Designing a nanobody against PhnG

The target was PhnG, a protein of the phosphonate C-P lyase system from Clostridium, possibly a single domain of it: MDRKKRTEILIRGNKNLHIELAEQIKSKYKINVVEEPENGLVMIKMRETAKRELFYLGEVLVTEAKVSINGTLGMGIVVGDNEELALNLAIIDCAYKCNFEETLCWNTLLTKEAIEINKKEFKEASKILKTKVDFRTMDV

The starting binder was a 116-residue nanobody: EVQLVESGGGLVQAGGSLRLSCAASGSISDDDVLGWYRQAPGKQRVVVASILSEDITDYSNSVKGRFTISRDNAKNTVYLQMNSLKPEDTAVYYCWLMTRRFERYWGQGTQVTVSS

Predicted structure:
Amino acid sequence: MDRKKRTEILIRGNKNLHIELAEQIKSKYKINVVEEPENGLVMIKMRETAKRELFYLGEVLVTEAKVSINGTLGMGIVVGDNEELALNLAIIDCAYKCNFEETLCWNTLLTKEAIEINKKEFKEASKILKTKVDFRTMDV
Amino acid sequence: EVQLVESGGGLVQAGGSLRLSCAASGSISDDDVLGWYRQAPGKQRVVVASILSEDITDYSNSVKGRFTISRDNAKNTVYLQMNSLKPEDTAVYYCWLMTRRFERYWGQGTQVTVSS
């Protein structure tokens, strides 16, 4: 599972997942916090469809953290003000970069959470569709 | 609370096979992640294998191709088939379960000893 996909799961999923994975690393390895979690601004650009040009849309608040394990740097960045998640993302990133044994068995946990995220999104989409049908039925 | 009880450990010669079983006291859900850890003498407990479904499994590099994890939810049981055993596989093997709410449960462990 690539970095982008696992990061998406960890951000969108239950907070207990990123806490659990980070704890497996904290309990076994010495973690040096290189940069404490702190806020920053990230520029957003989008392509305007009509002119096919990049357009500066604005800035988004992020929380960023950096850690080191055995001299390897890991980085966590998340939209909003979430210091715990940013720190845990940095720890998890470092664990993958170090190729720690723990990461080899995280796929089942990440896949489980991805399934739960999809179930939640499907249920919310189904409620929206039922509401649209009910409005049409009531008008007719 | 879930209680986990391992069985099937013992003494086996190198190249041999064992099948570990872990029975849960309550129903296991399709959403539960089950797995096995092991702890060799003087070492920390390390992951061996985990399973969500027959198609979604993970193995440590040291056991890939030799060990197979499986589950039978109707029997509330997870299995570890261990083939081509090596002396370095000698450890206490712990059954492990994580619920949908990320609650962790551990078994008491079963000893596996592989003689050379």

The site lay along two helical stretches of the target, N16 to K28 and E101 to E116, plus N14 in a loop. It mixed exposed leucines with polar and charged side chains, and the nanobody met it with its three CDR loops and part of its framework. Residues are numbered sequentially along each chain, not by an antibody scheme. All structures and outcomes here came from computer prediction, not from laboratory measurement. Each variant was built on and compared with the best design so far, called the current lead.

1. The edit L52I changed a CDR2 leucine that rested against target K112. It was predicted to diminish binding sharply. The variant could not be placed reliably on the target, so its contacts were unknown. Isoleucine is as hydrophobic as leucine but branches next to the backbone, which suggested that shape mattered here.

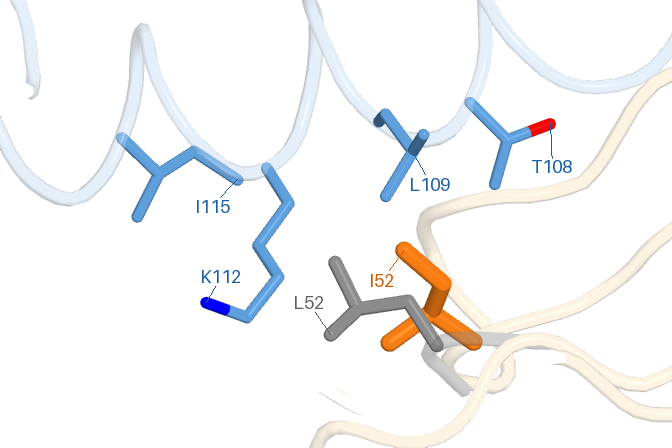
L52I, with the old side chain in gray, the new one in orange and target T108, L109, K112 and I115 in blue. Each close-up shows one of several predicted models, with close polar atoms joined by dashes; only those that persist from model to model count as bonds in the text.

2. In CDR3, R101N replaced an arginine that only grazed target N16. This was predicted to boost binding, and the variant became the current lead. The asparagine made the same marginal contact, so the contacts did not explain the gain. A long, charged side chain may have been a burden where it had no partner.

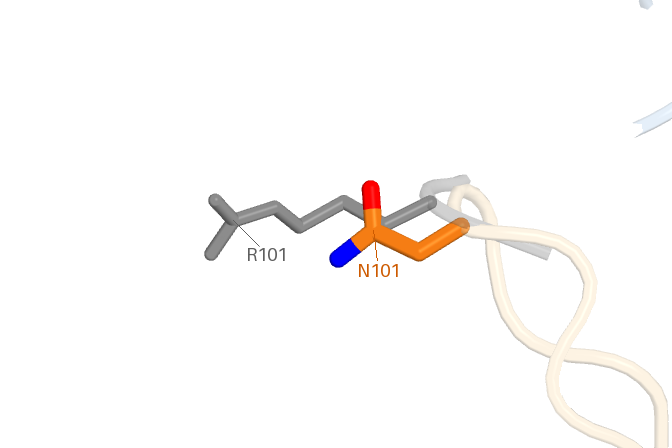
R101N, with no target residue near enough to be drawn.

3. This variant combined S50N, I56L, M98H and N101L. Binder S50 had hydrogen-bonded to target T108, I56 had touched target T108 and T111, M98 had lain against target E20 and L109, and N101 had brushed target N16. Together the edits were predicted to diminish binding. N50 bonded to the backbone of target C105 instead, and L56 kept only target T111. H98 retained both neighbors, while it and L101 added backbone hydrogen bonds to target K112 and N16, respectively. Extra hydrogen bonds thus did not ensure improvement, though no single edit could be blamed.

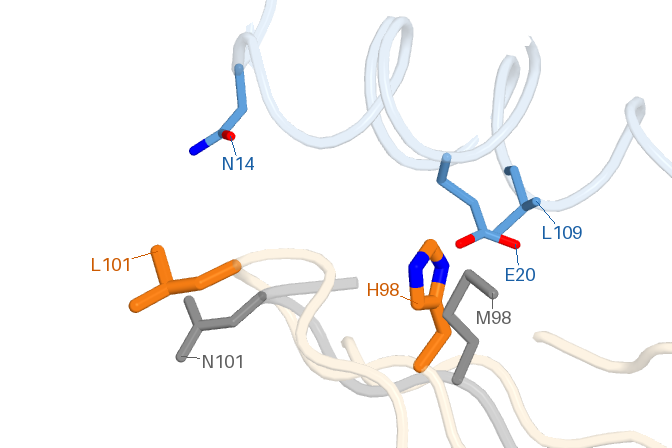
M98H and N101L beside target N14, E20 and L109.

4. V33I in CDR1 was paired with D58E in CDR2. V33 had nestled against target T108, L109 and K112. D58 had touched target L104, C105, N107 and T108, hydrogen-bonding to the backbone of the last two. Predicted binding was greatly diminished, and no dependable arrangement of the complex emerged. Each edit added a carbon, so crowding was plausible at either position.

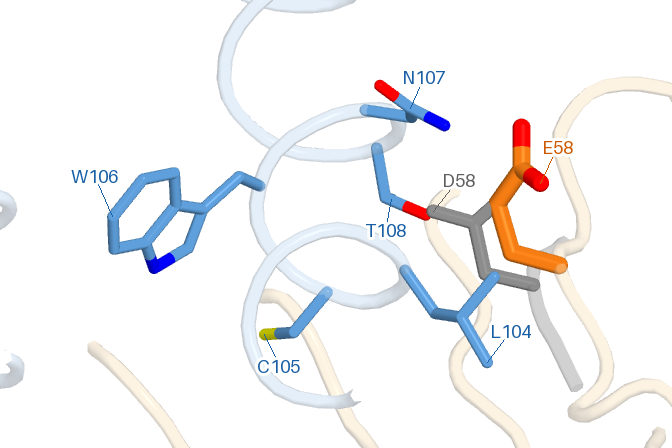
D58E beside target L104, C105, W106, N107 and T108.

5. D31T and F102Y came together. Binder D31 had sat near the like charge of target E116, and F102 had lain against target N14, N16 and L17. The pair was predicted to boost binding and was carried forward. T31 only skimmed the target, while Y102 kept the ring's contacts, reached target K112 and E113, and hydrogen-bonded to E113. Relief of charge repulsion, the new hydroxyl, or both could have accounted for the gain.

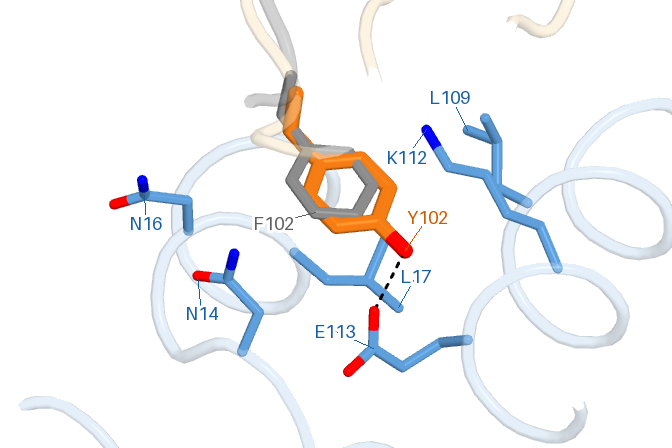
F102Y among target N14, N16, L17, L109, K112 and E113.

6. D58E was then made alone, at an aspartate that still bonded to the backbone of target N107 and T108. Predicted binding was essentially unchanged, and the current lead stayed. E58 touched only target N107, and binder V47 and I56 lost contact with target C105 and T108, respectively. The aspartate's bonds therefore seemed dispensable. This cast suspicion on V33I in variant 4, although the background had since changed.

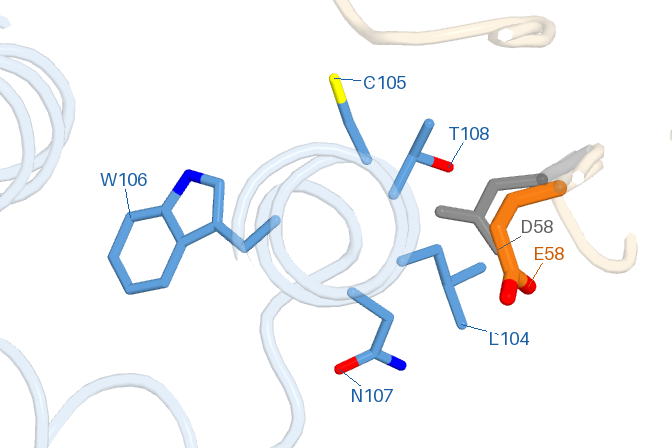
D58E with target residues L104 through T108.

7. I51L and N101Q altered an isoleucine at the fringe of target T108 and an asparagine that now hydrogen-bonded to target N14 and made a backbone hydrogen bond with target N16. These edits were predicted to diminish binding severely. There was no trustworthy complex to inspect. Glutamine may have been too long, or leucine may have disturbed the support of CDR2.

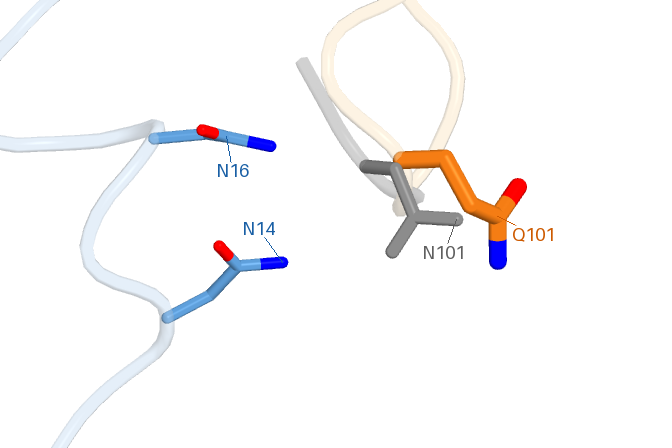
N101Q, overlaid on the earlier design's pose, near target N14 and N16.

8. S50G, I51Q, D58E and Y102F were introduced at once. Binder S50 and D58 had hydrogen-bonded around target T108, I51 had scarcely reached it, and Y102 had bonded to target E113. The set greatly diminished predicted binding and left the nanobody's placement uncertain. Losing two hydroxyls or putting a polar group at position 51 could have been responsible, since D58E alone had been tolerated.

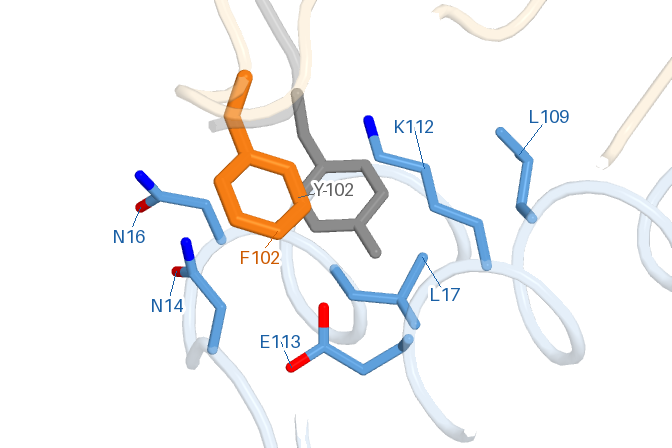
Y102F, overlaid on the earlier design's pose, with target N14, N16, L17, L109, K112 and E113.

9. Y102E replaced the tyrosine that spanned both helical stretches, from target L17 to E113. This one edit was predicted to diminish binding drastically. The new contacts could not be determined. Glutamate probably failed to cover the surface that the ring had filled, and it would have brought a negative charge near target E20 and E113.

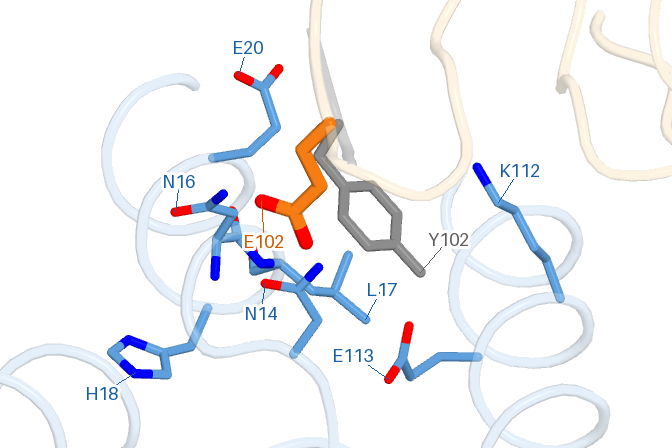
Y102E, overlaid on the earlier design's pose, with target residues including L17, E20, K112 and E113.

10. N101S shortened the residue that bonded to target N14 and N16. Binding was predicted to stay about level, and the edit was not kept. Serine preserved the backbone hydrogen bond with target N16 but lost the bond to N14. That bond apparently contributed little, and either small polar residue served.

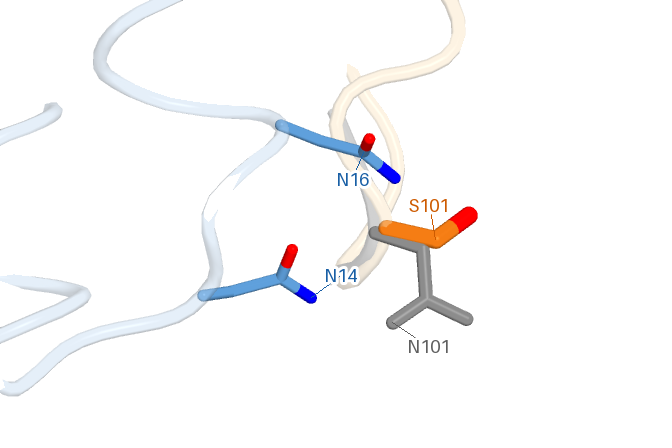
N101S next to target N14 and N16.

11. This variant carried S53N, D58E, M98S and T99N. S53 had lacked a steady partner, D58 had bonded to the backbone of target N107 and T108, M98 had touched target E20 and L109, and T99 had made a backbone hydrogen bond with target K112. The combination was predicted to boost binding and became the current lead. N53 stayed free, E58 touched only target N107, and S98 and N99 hardly reached the target. Elsewhere, binder V47, S50 and W96 gained packing against target L104, T108 and L109, respectively, while losses included the salt bridge from binder R100 to target E116. The interface may have settled into a better fit, but no edit could be credited alone.

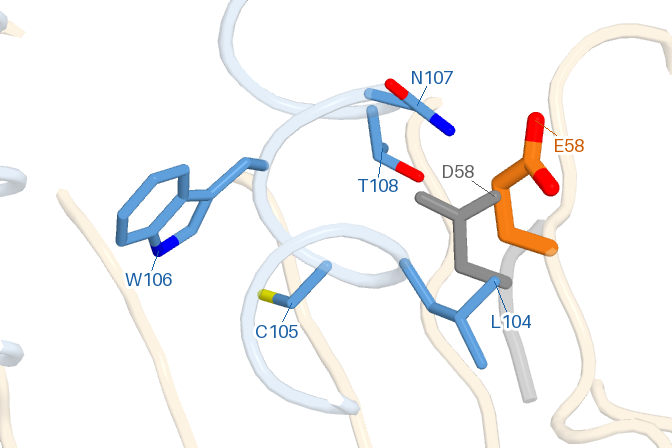
D58E alongside target L104, C105, W106, N107 and T108.

12. L52V and Y102F changed the leucine resting on target K112 and the tyrosine bonded to target E113. Predicted binding was strongly diminished. V52 still touched target K112, but binder T31 lost its backbone hydrogen bond with that lysine. F102 kept most ring contacts, losing target E20 and the bond to E113. Both the missing hydroxyl and branching near the backbone, as in L52I, were plausible causes.

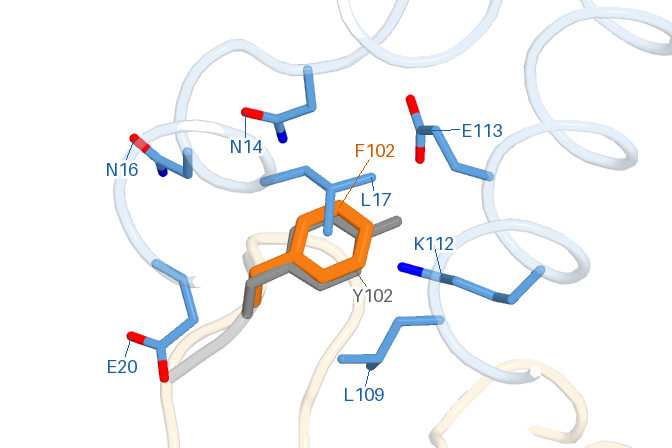
Y102F among target N14, N16, L17, E20, L109, K112 and E113.

13. T57I changed a CDR2 threonine with no consistent target contact. It made no appreciable difference to predicted binding and was not retained. Isoleucine found no partner either, so the position probably lay outside the working interface.

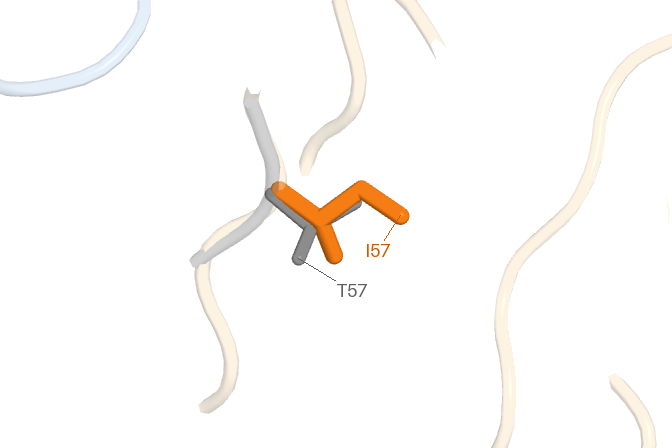
T57I, with no target residue within drawing distance.

14. E58F, Y59G, R100S and N101K were combined. E58 had touched target N107, Y59 had grazed target L104, R100 had made a backbone hydrogen bond with target K112, and N101 had brushed target N14 and N16. The variant was predicted to diminish binding. F58 lay against target L104 and K101 made a backbone hydrogen bond with target N16, but G59 had no contact and S100 lost the bond to target K112. Binder W96 also parted from target L109, and Y102 from target E20. These losses may have outweighed the gains.

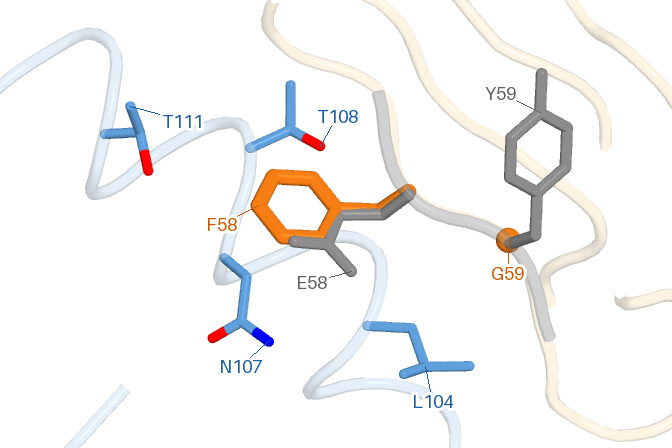
E58F and Y59G near target L104, N107, T108 and T111.

15. V33L, L52H, S98W and N99Y involved all three loops. V33 had lain against target T108, L109 and K112, L52 had rested on that lysine, and S98 and N99 had lightly touched target L109 and K112, respectively. The edits were predicted to diminish binding steeply, and no credible binding geometry was found. Added bulk may have overfilled the space along the helix, though the individual effects could not be separated.

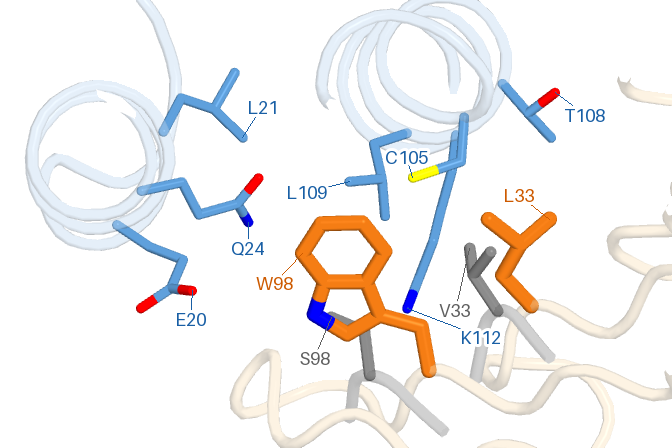
V33L and S98W with target E20, L21, Q24, C105, T108, L109 and K112.

16. R100K exchanged the arginine that made a backbone hydrogen bond with target K112. Predicted binding held roughly steady, so the current lead remained. K100 only skimmed target N14 and K112, and binder Y102 lost contact with target E20. Neither lost contact seemed essential, which made that ring contact a weaker explanation for variants 12 and 14.

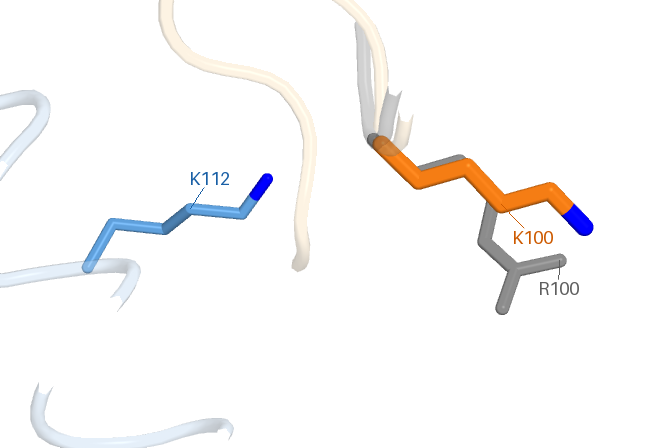
R100K beside target K112.

The best design overall was variant 11, which carried D31T, S53N, D58E, M98S, T99N, R101N and F102Y. It was predicted to bind far better than the start, and its interface was modelled with confidence.

Its sequence was: EVQLVESGGGLVQAGGSLRLSCAASGSISDTDVLGWYRQAPGKQRVVVASILNEDITEYSNSVKGRFTISRDNAKNTVYLQMNSLKPEDTAVYYCWLSNRNYERYWGQGTQVTVSS

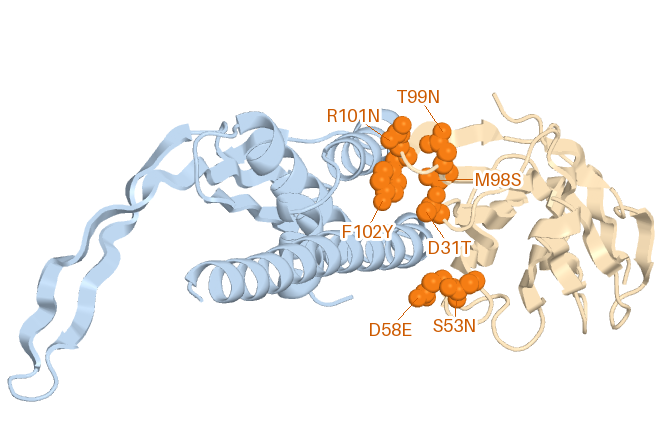
The whole final complex, with the target in pale blue, the binder in pale orange and side chains that differ from the start as orange spheres.

Against this target, the predictions favored a tyrosine at binder position 102, bridging the two helical stretches and offering its hydroxyl to target E113. They favored keeping binder L52 against target K112 and, on less direct evidence, a compact V33 beside it and S50 bonded to target T108. Binder V47 and W96 supplied further hydrophobic packing and R104 formed a salt bridge with target E20, though these three were never edited.

Around this core, the predictions favored a small polar residue at binder position 101 and accepted either acid at 58 and either arginine or lysine at 100. A neutral residue at 31, near target E116, and a small one at 98 belonged to improved designs but were never tested alone. The changes to avoid were an acid at 102, branching near the backbone at 52 and, more tentatively, loss of the tyrosine hydroxyl, replacement of I51 and extra bulk at 33.